Tuning a minibinder against an anticodon binding domain

An arginine on one of the target's helices stood out at this site, offering the binder a charge to pair with, a hydrogen bond donor and a long side chain to lean on. The target was an anticodon binding domain-containing protein from Fibrobacteraceae, and the binder was a 64-residue, three-helix miniprotein. All structures and binding effects here were computed, and none were measured.

Target sequence: MGDFPLWLAPVQARVLPISEKFVDYAHKVERELVNAGVRVEVDESNEKLGYKIRQCELQRVPYKIIVGEKEQAEGVIAVNKRKEGDKGQMTVADFLKMTEEDRKVIR

Starting binder: QGLSKKEFEFYKKLAKRVFLKYKKKGYSDEEAIAMGLIFMSNVADYTDEQMEEMEEFLKEVAAQ

Predicted structure:
């Protein structure tokens, strides 16, 4: 009873701005992902970062998307896959390409 | 439930290495801390207190 396959996960990705400064950028990323059909949430709460990360784990969210100074400046996202770790920085388009097969409904 | 003291001390060392790796790449303290905590999130059976303690530890590392 482990992880949801990506296409079945109720929330496929959660965007974690590392401080309030990046909340607007996090919502820009969210809009791009929603427009592409990804089920995504932004966690803009004032909780400690460790708490937010733990909530992603407890809810088995497949992808954590971190946005901070470098990501905002470069127009990218830092992607972490649950149980696999850091997938690196990439654009939203790159993320959509990387996850394309796993996001498809069973044929 | 949670990590033993020995396990937690081991993972503190690994999380610090992750933090320092991202600092060398030019990331802010805040984001490097986040990367260390995400590393921690991949271990089984940690407690809220252990995650909070890890965050405080990485903040101390950043202040050095």
């Amino acid at each position: 009873m482990g992880d949801f396959p990506l296409w079945l996960a109720p929330v496929q990705a959660r965007v974690l701005p590392i401080s309030e400064k990046f909340v607007d950028y996090a919502h820009k990323v969210e809009r791009e992902l929603v427009n592409a059909g990804v089920r995504v949430e932004v966690d803009e709460s004032n909780e400690k970062l460790g708490y937010k990360i733990r909530q992603c784990e407890l809810q088995r969210v497949p992808y954590k998307i971190i946005v901070g100074e470098k990501e905002q400046a470069e127009g990218v996202i830092a992607v972490n896959k649950r149980k696999e770790g850091d997938k690196g920085q990439m654009t939203v388009a790159d993320f959509l390409k990387m996850t394309e097969e796993d996001r498809k409904v069973i044929r | 439930q949670g990590l033993s003291k020995k396990e937690f001390e081991f993972y503190k060392k690994l999380a610090k290495r992750v933090f320092l790796k991202y600092k060398k790449k030019g990331y802010s303290d805040e984001e490097a801390i986040a990367m260390g905590l995400i590393f921690m999130s991949n271990v089984a059976d940690y407690t809220d207190e252990q995650m909070e303690e890890m965050e405080e530890f990485l903040k101390e590392v950043a202040a050095q």

At the start, binder helix 2 laid A34, M35, L37 and I38 across a hydrophobic patch around the target's L49, I53 and I66. Binder Y46 and D48 met the arginine, target R54, while binder Y22 hydrogen-bonded to target D86. Each design was made from and compared with the best one so far, called the template. Residues belong to the binder unless marked as the target's.

Together, E31H, I38F and A63K seemed to diminish predicted affinity sharply. E31 had rested against target I66, I38 had nestled among target I53, K64, I66 and N80, and A63 had made no lasting contact. The variant could not be placed reliably on the target, so no single change could be blamed.

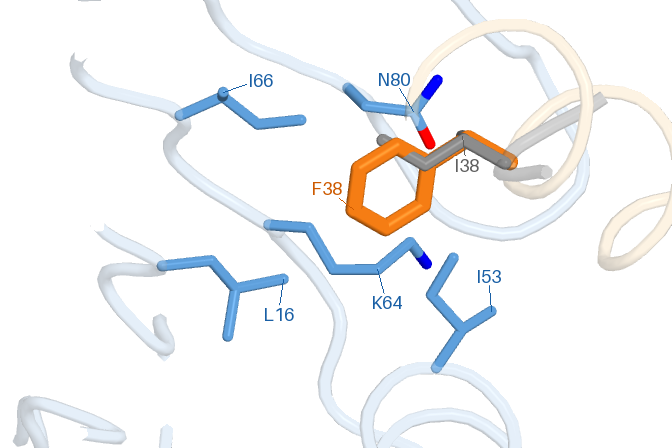
I38F with target L16, I53, K64, I66 and N80, showing the old side chain in gray, the new in orange and target residues in blue. Here and below, any dashes link polar atoms that lie close in one sampled model; the description keeps to bonds found in a majority of the models.

The Y22R, L37F and E55D variant was predicted to bind worse. The changes replaced the hydrogen bond partners of target D86 and the target G50 backbone, plus a leucine lying against target L49 and I53. Any of these could have mattered, and no trustworthy bound structure emerged to separate them.

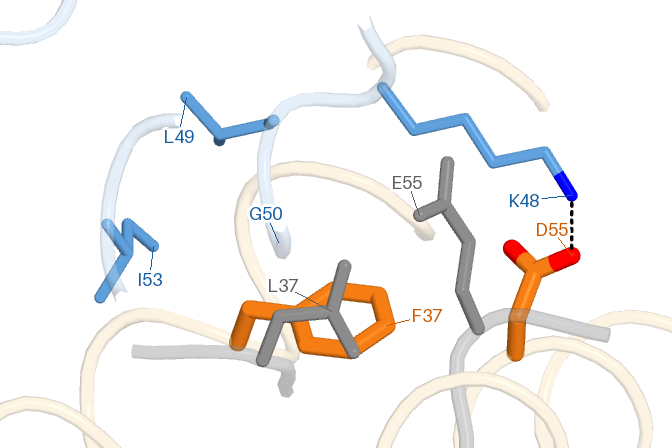
L37F and E55D with target K48, L49, G50 and I53.

Following Y22F, L37Y and E56F, modeled binding was greatly reduced. Phenylalanine lacks the hydroxyl that Y22 could offer target D86, and tyrosine may have been too bulky beside target I53. E56 had only grazed target K48. With the binder's placement uncertain, these remained guesses.

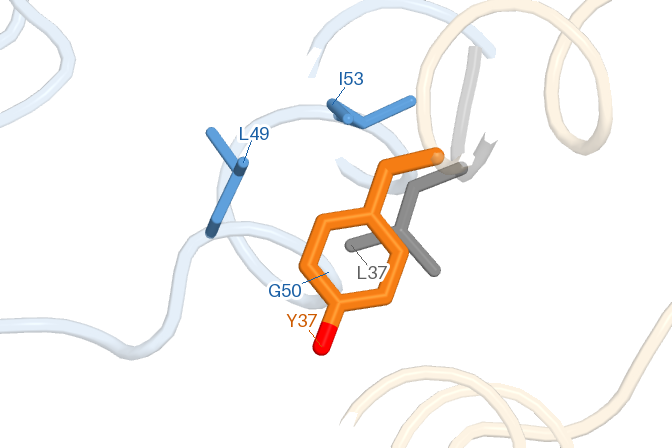
L37Y with target L49, G50 and I53.

Predicted affinity following F10K turned out higher, and this design became the template. Neither side chain at this helix 1 position made steady contact with the target, so the contacts did not explain the gain. An indirect effect through the binder's own fold was possible.

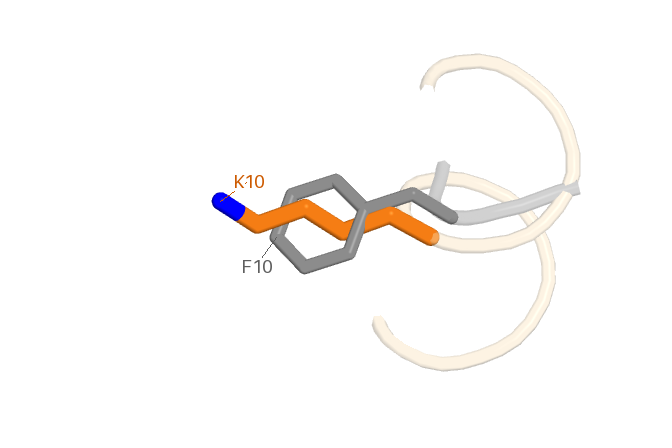
F10K, with no target residue near enough to draw.

When E52Y and E56I were modeled, the complex was destabilized. In this template E52 had no steady partner and E56 just brushed target K48, and neither replacement held a contact. N42 gained a hydrogen bond to target N80, but K59 now sat near target K48. Removing two acids from helix 3 plausibly made it a poorer neighbor for that target lysine.

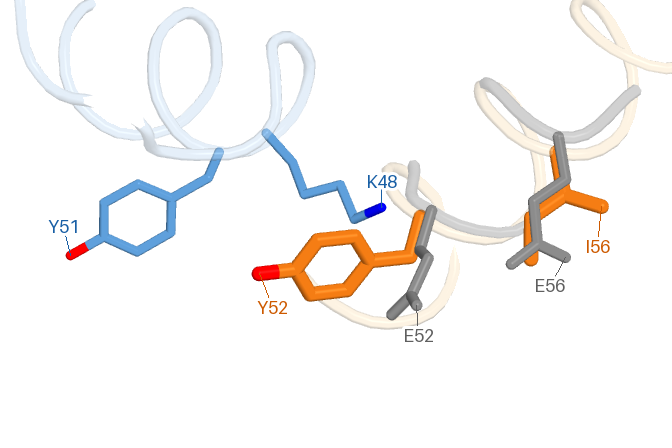
E52Y and E56I with target K48 and Y51.

With E52D, the binder's engagement with the target was expected to be preserved, and the template stayed as it was. The aspartate lightly touched target K48, and E55 settled against target L49. Keeping the negative charge may have made the shorter side chain acceptable.

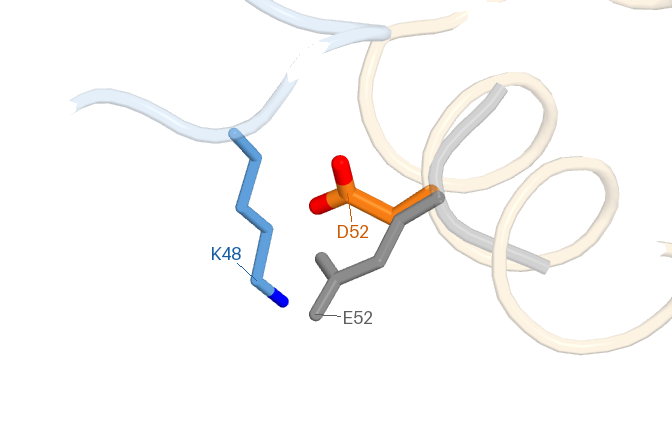
E52D with target K48.

I38F alone seemed to diminish predicted affinity. The ring kept the isoleucine's neighbors and also reached target L16, while N42 gained a hydrogen bond to target N80. However, M35 came away from target I66. The larger ring probably fitted the pocket only by disturbing the packing beside it.

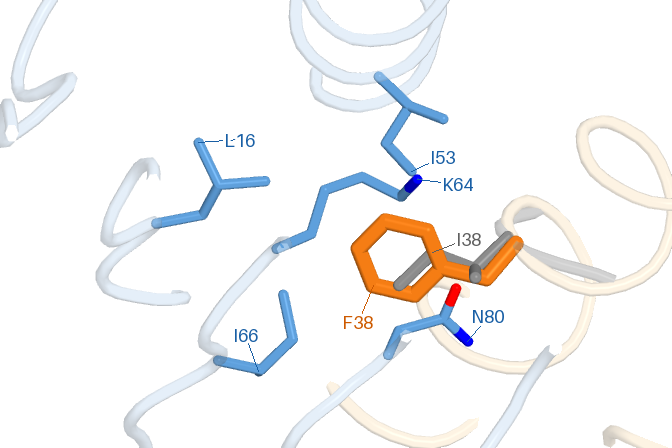
I38F with target L16, I53, K64, I66 and N80.

The K25Q and L37K variant was predicted to bind far worse, and it found no dependable position on the target. K25 had merely skimmed target K70, whereas L37 had covered target L49 and I53. Burying a charge on such a greasy surface is costly, making L37K the likelier cause, though it was not tried alone.

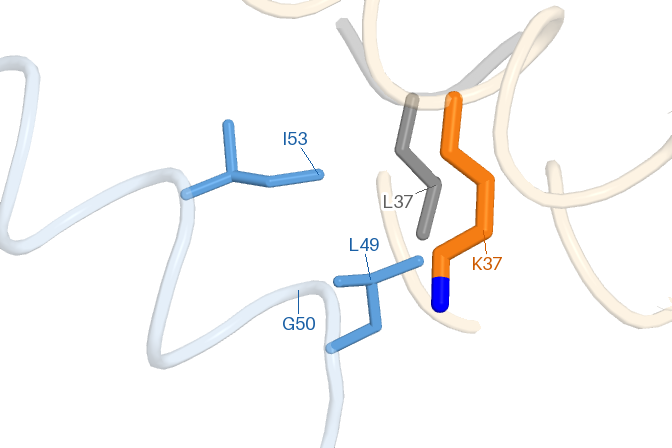
L37K with target L49, G50 and I53.

Following K5E, A15V and N42D, computed binding was enhanced, and all three entered the template. Positions 5 and 15 on helix 1 had no steady target contact. On helix 2, D42 kept the hydrogen bond to the target K83 backbone and now also leaned against that lysine, despite a like charge nearby at target E57. Elsewhere, E55 met target L49 and E56 formed a salt bridge with target K48. An acid may suit the target's basic loop, but the credit belonged to the set.

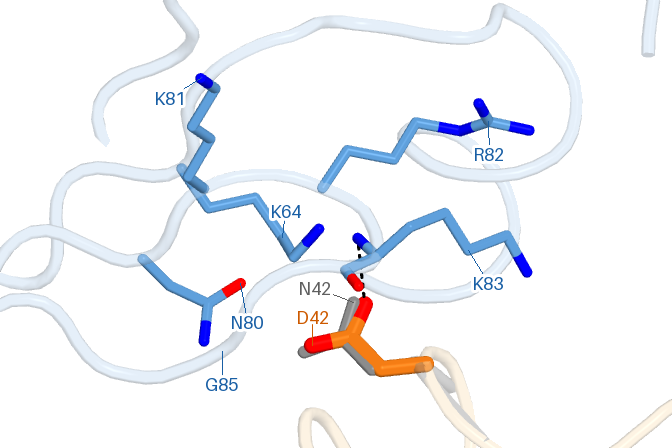
N42D with target K64, N80, K81, R82, K83 and G85.

Predicted affinity following A34G turned out lower. The alanine methyl had rested on target L49, while glycine made only faint contact with target L49 and I53. The change probably left a small gap, and glycine's flexibility may also have loosened helix 2.

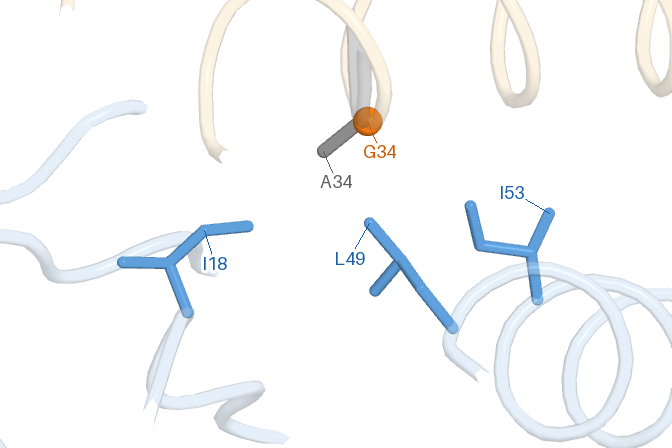
A34G with target I18, L49 and I53.

When E55Q was modeled, the complex was destabilized. E55 on helix 3 had lain against target L49 and hydrogen-bonded to the backbone of target L49 and G50. Glutamine kept only the bond to target G50, and the salt bridge from E56 to target K48 disappeared. A carboxylate likely did better because the first turn of a helix presents free backbone NH groups and a partial positive charge.

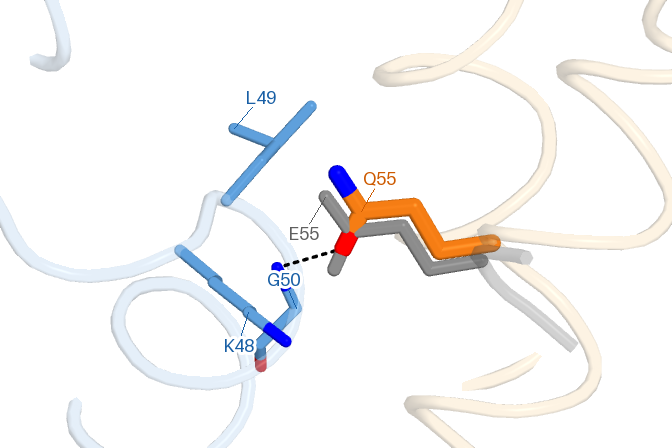
E55Q with target K48, L49 and G50.

Once the binder took on E30L, its predicted engagement with the target was enhanced, and the change was carried forward. This helix 2 glutamate had grazed target I18 and L49, and leucine did the same while also brushing target S19. Since the contacts stayed light, the benefit may have come from removing a charge at the rim of the hydrophobic patch.

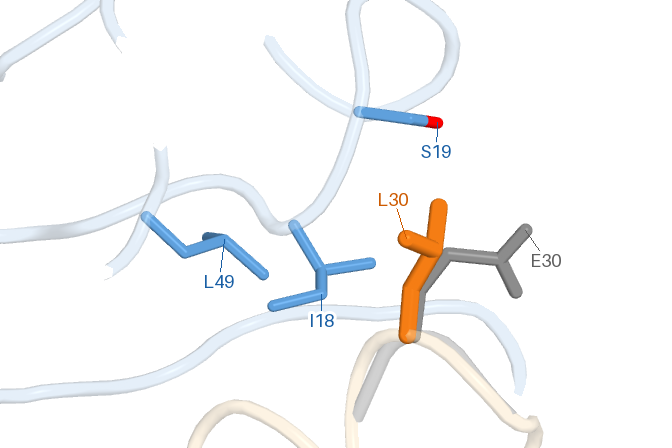
E30L with target I18, S19 and L49.

I38F, tried on this newer template, again seemed to diminish predicted affinity. The ring reached target L16 as before, but M35 lost its contact with target I66, and L37 its contact with target L49. The repeat supported the idea that extra bulk here came at the neighbors' expense.

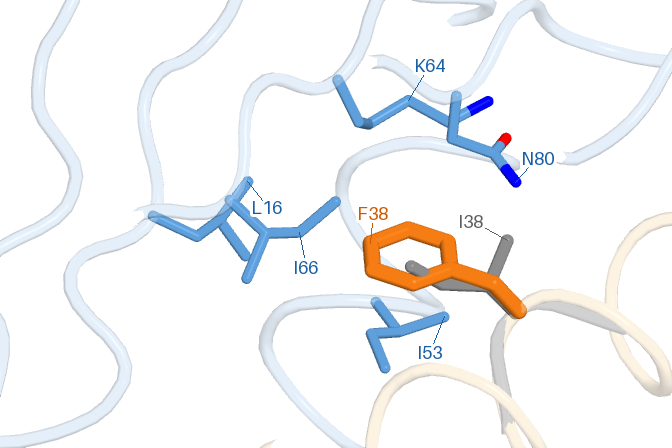
I38F among target L16, I53, K64, I66 and N80.

The L37M variant was predicted to bind worse. Leucine had sat firmly against target L49 and I53, while methionine only skimmed target G50 and I53. L30 settled onto target I18, but E56 lost its salt bridge to target K48. Being hydrophobic was apparently not enough, and leucine's branched shape seemed to matter.

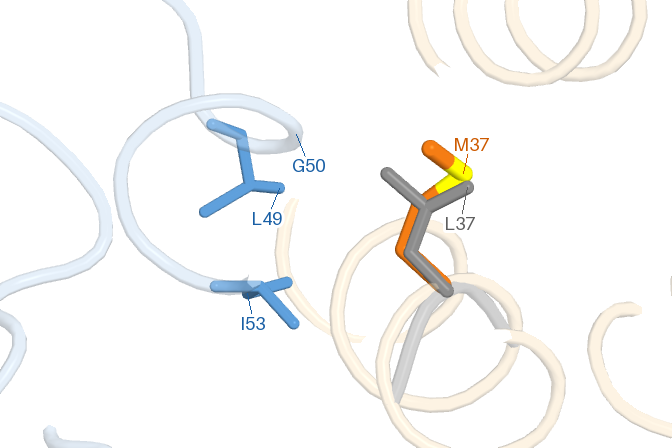
L37M with target L49, G50 and I53.

Following E31R and D42N, modeled binding was reduced. R31 stayed against target I66 and turned a like-charge pairing with target E71 into a salt bridge. However, N42 retained only a glancing contact with target K83, without the hydrogen bond, and M35 shifted from target I66 to target D86. These losses may have outweighed the new charge pair, though neither change was tested alone.

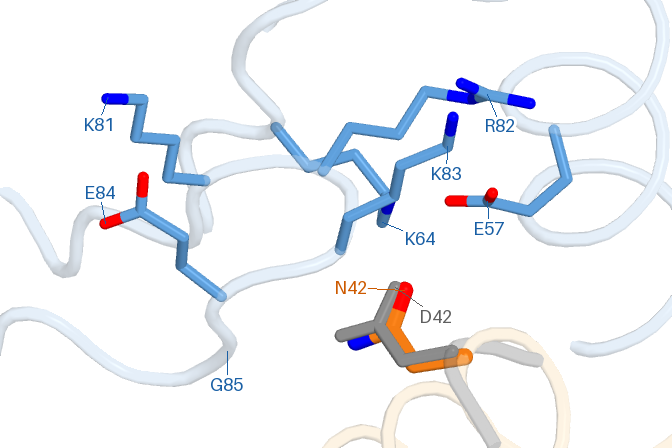
D42N with target E57, K64 and K81 through G85.

Predicted affinity following M40L and M51A turned out higher, and both joined the template. Position 40 had no steady target contact either way. M51 had pressed against target G50, whereas alanine lightly touched target G50 and R54. The D42 backbone gained a hydrogen bond to target K83, while L37 left target L49 and E55 lost its bond to that residue's backbone. The binder may have reseated a little, but this mixed exchange did not clearly explain the gain.

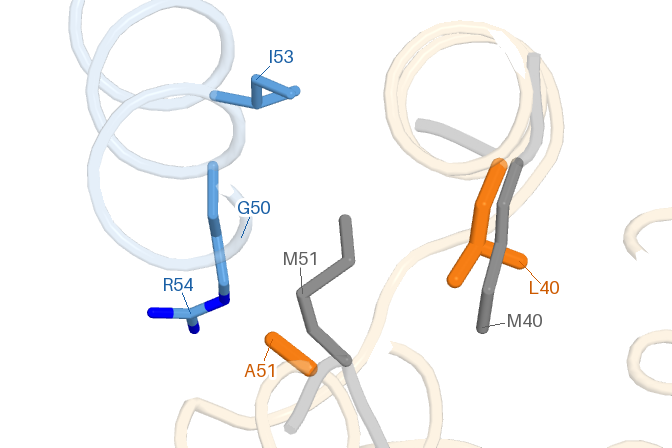
M51A and M40L with target G50, I53 and R54.

When Y22R, K25S and A34E were modeled, the complex was severely destabilized, leaving no reliable bound arrangement. Y22 had bonded to target D86, K25 had grazed target K70, and A34 had lightly touched target L49 and I53. Forcing a glutamate toward those hydrophobic residues was a plausible cause, as was losing the tyrosine.

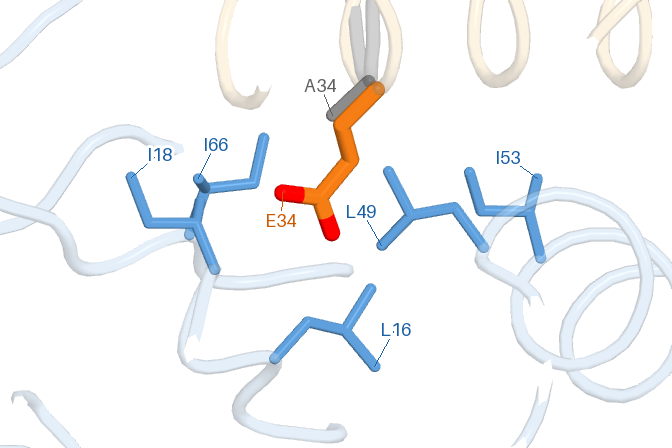
A34E with target L16, I18, L49, I53 and I66.

With K25Y and S41Y, the binder's engagement was expected to be badly impaired. Position 25 still just brushed target K70. S41 had sat against target E57, but tyrosine stretched over target G50, I53 and R54. That arginine lost its bonds to the Y46 backbone and D48 and met A51 and E52 instead, with E52 abandoning target K48. The large ring probably disrupted this polar network, although it was not tested separately.

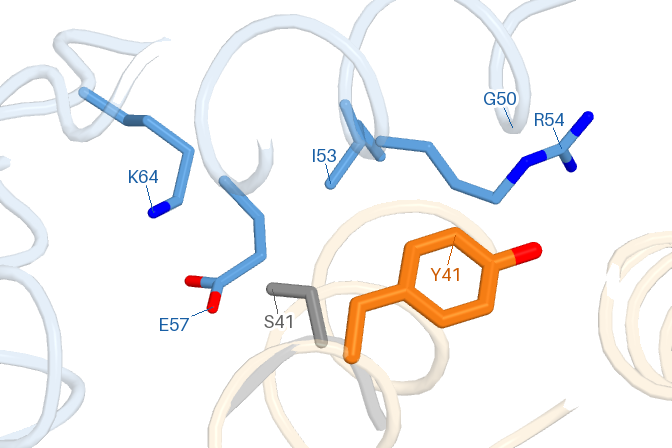
S41Y with target G50, I53, R54, E57 and K64.

Combining L30Y, E31G and D48L seemed to diminish predicted affinity greatly. Y30 sat more loosely on target I18 than leucine had, and G31 no longer reached target I66. L48 lay against target Y51, R54 and Q55 but could not keep the salt bridge to the arginine. D45 took over that bridge, A51 met target R54 and E55 regained its bond to target L49, while E52 lost target K48. The gains apparently could not offset weaker helix 2 packing and the lost charge pairs.

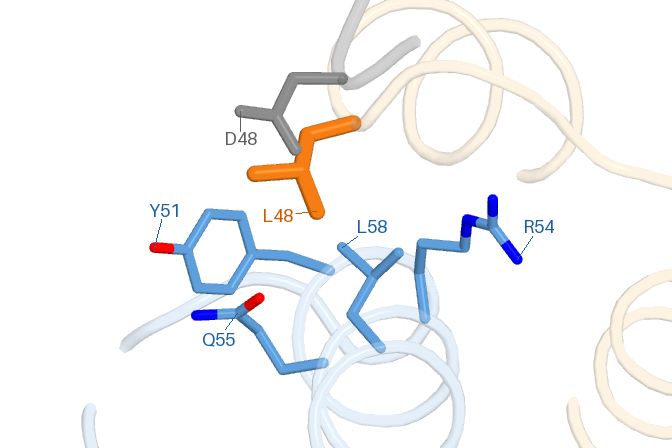
D48L with target Y51, R54, Q55 and L58.

The best design overall carried K5E, F10K, A15V, E30L, M40L, N42D and M51A. It was predicted to bind far better than the start, with a confidently modeled interface.

Final binder: QGLSEKEFEKYKKLVKRVFLKYKKKGYSDLEAIAMGLIFLSDVADYTDEQAEEMEEFLKEVAAQ

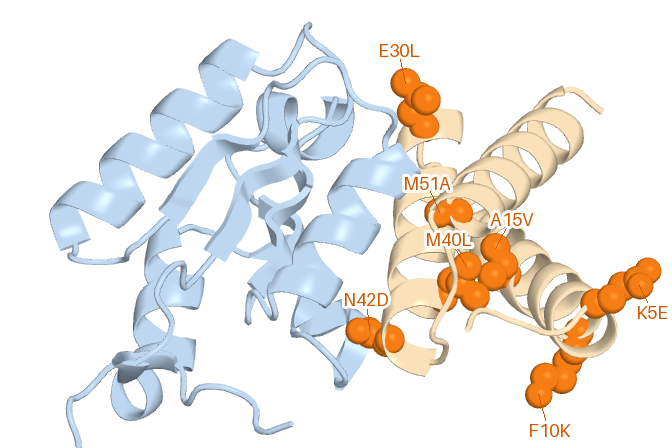
The whole final complex, with the target in pale blue, the binder in pale orange and side chains that differ from the start as orange spheres.

The predictions favored an aliphatic face on helix 2: L30 against target I18, M35 and the stem of E31 against target I66, L37 against target I53, and I38 in the pocket lined by target I53, K64, I66 and N80. Fit appeared to count for more than size, since isoleucine beat phenylalanine at 38, leucine beat methionine at 37 and alanine beat glycine at 34.

Around that core, they favored acids and hydrogen bond partners: D42 at target K83, D48 and the Y46 backbone at target R54, E52 and E56 at target K48, E55 at the target G50 backbone, and Y22 at target D86, with Y27 resting on target K70. They argued against neutralizing the helix 3 acids and, on the less direct evidence of combined changes, against a charge at 34 or 37, an aromatic ring at 37 or 41, or replacing Y22.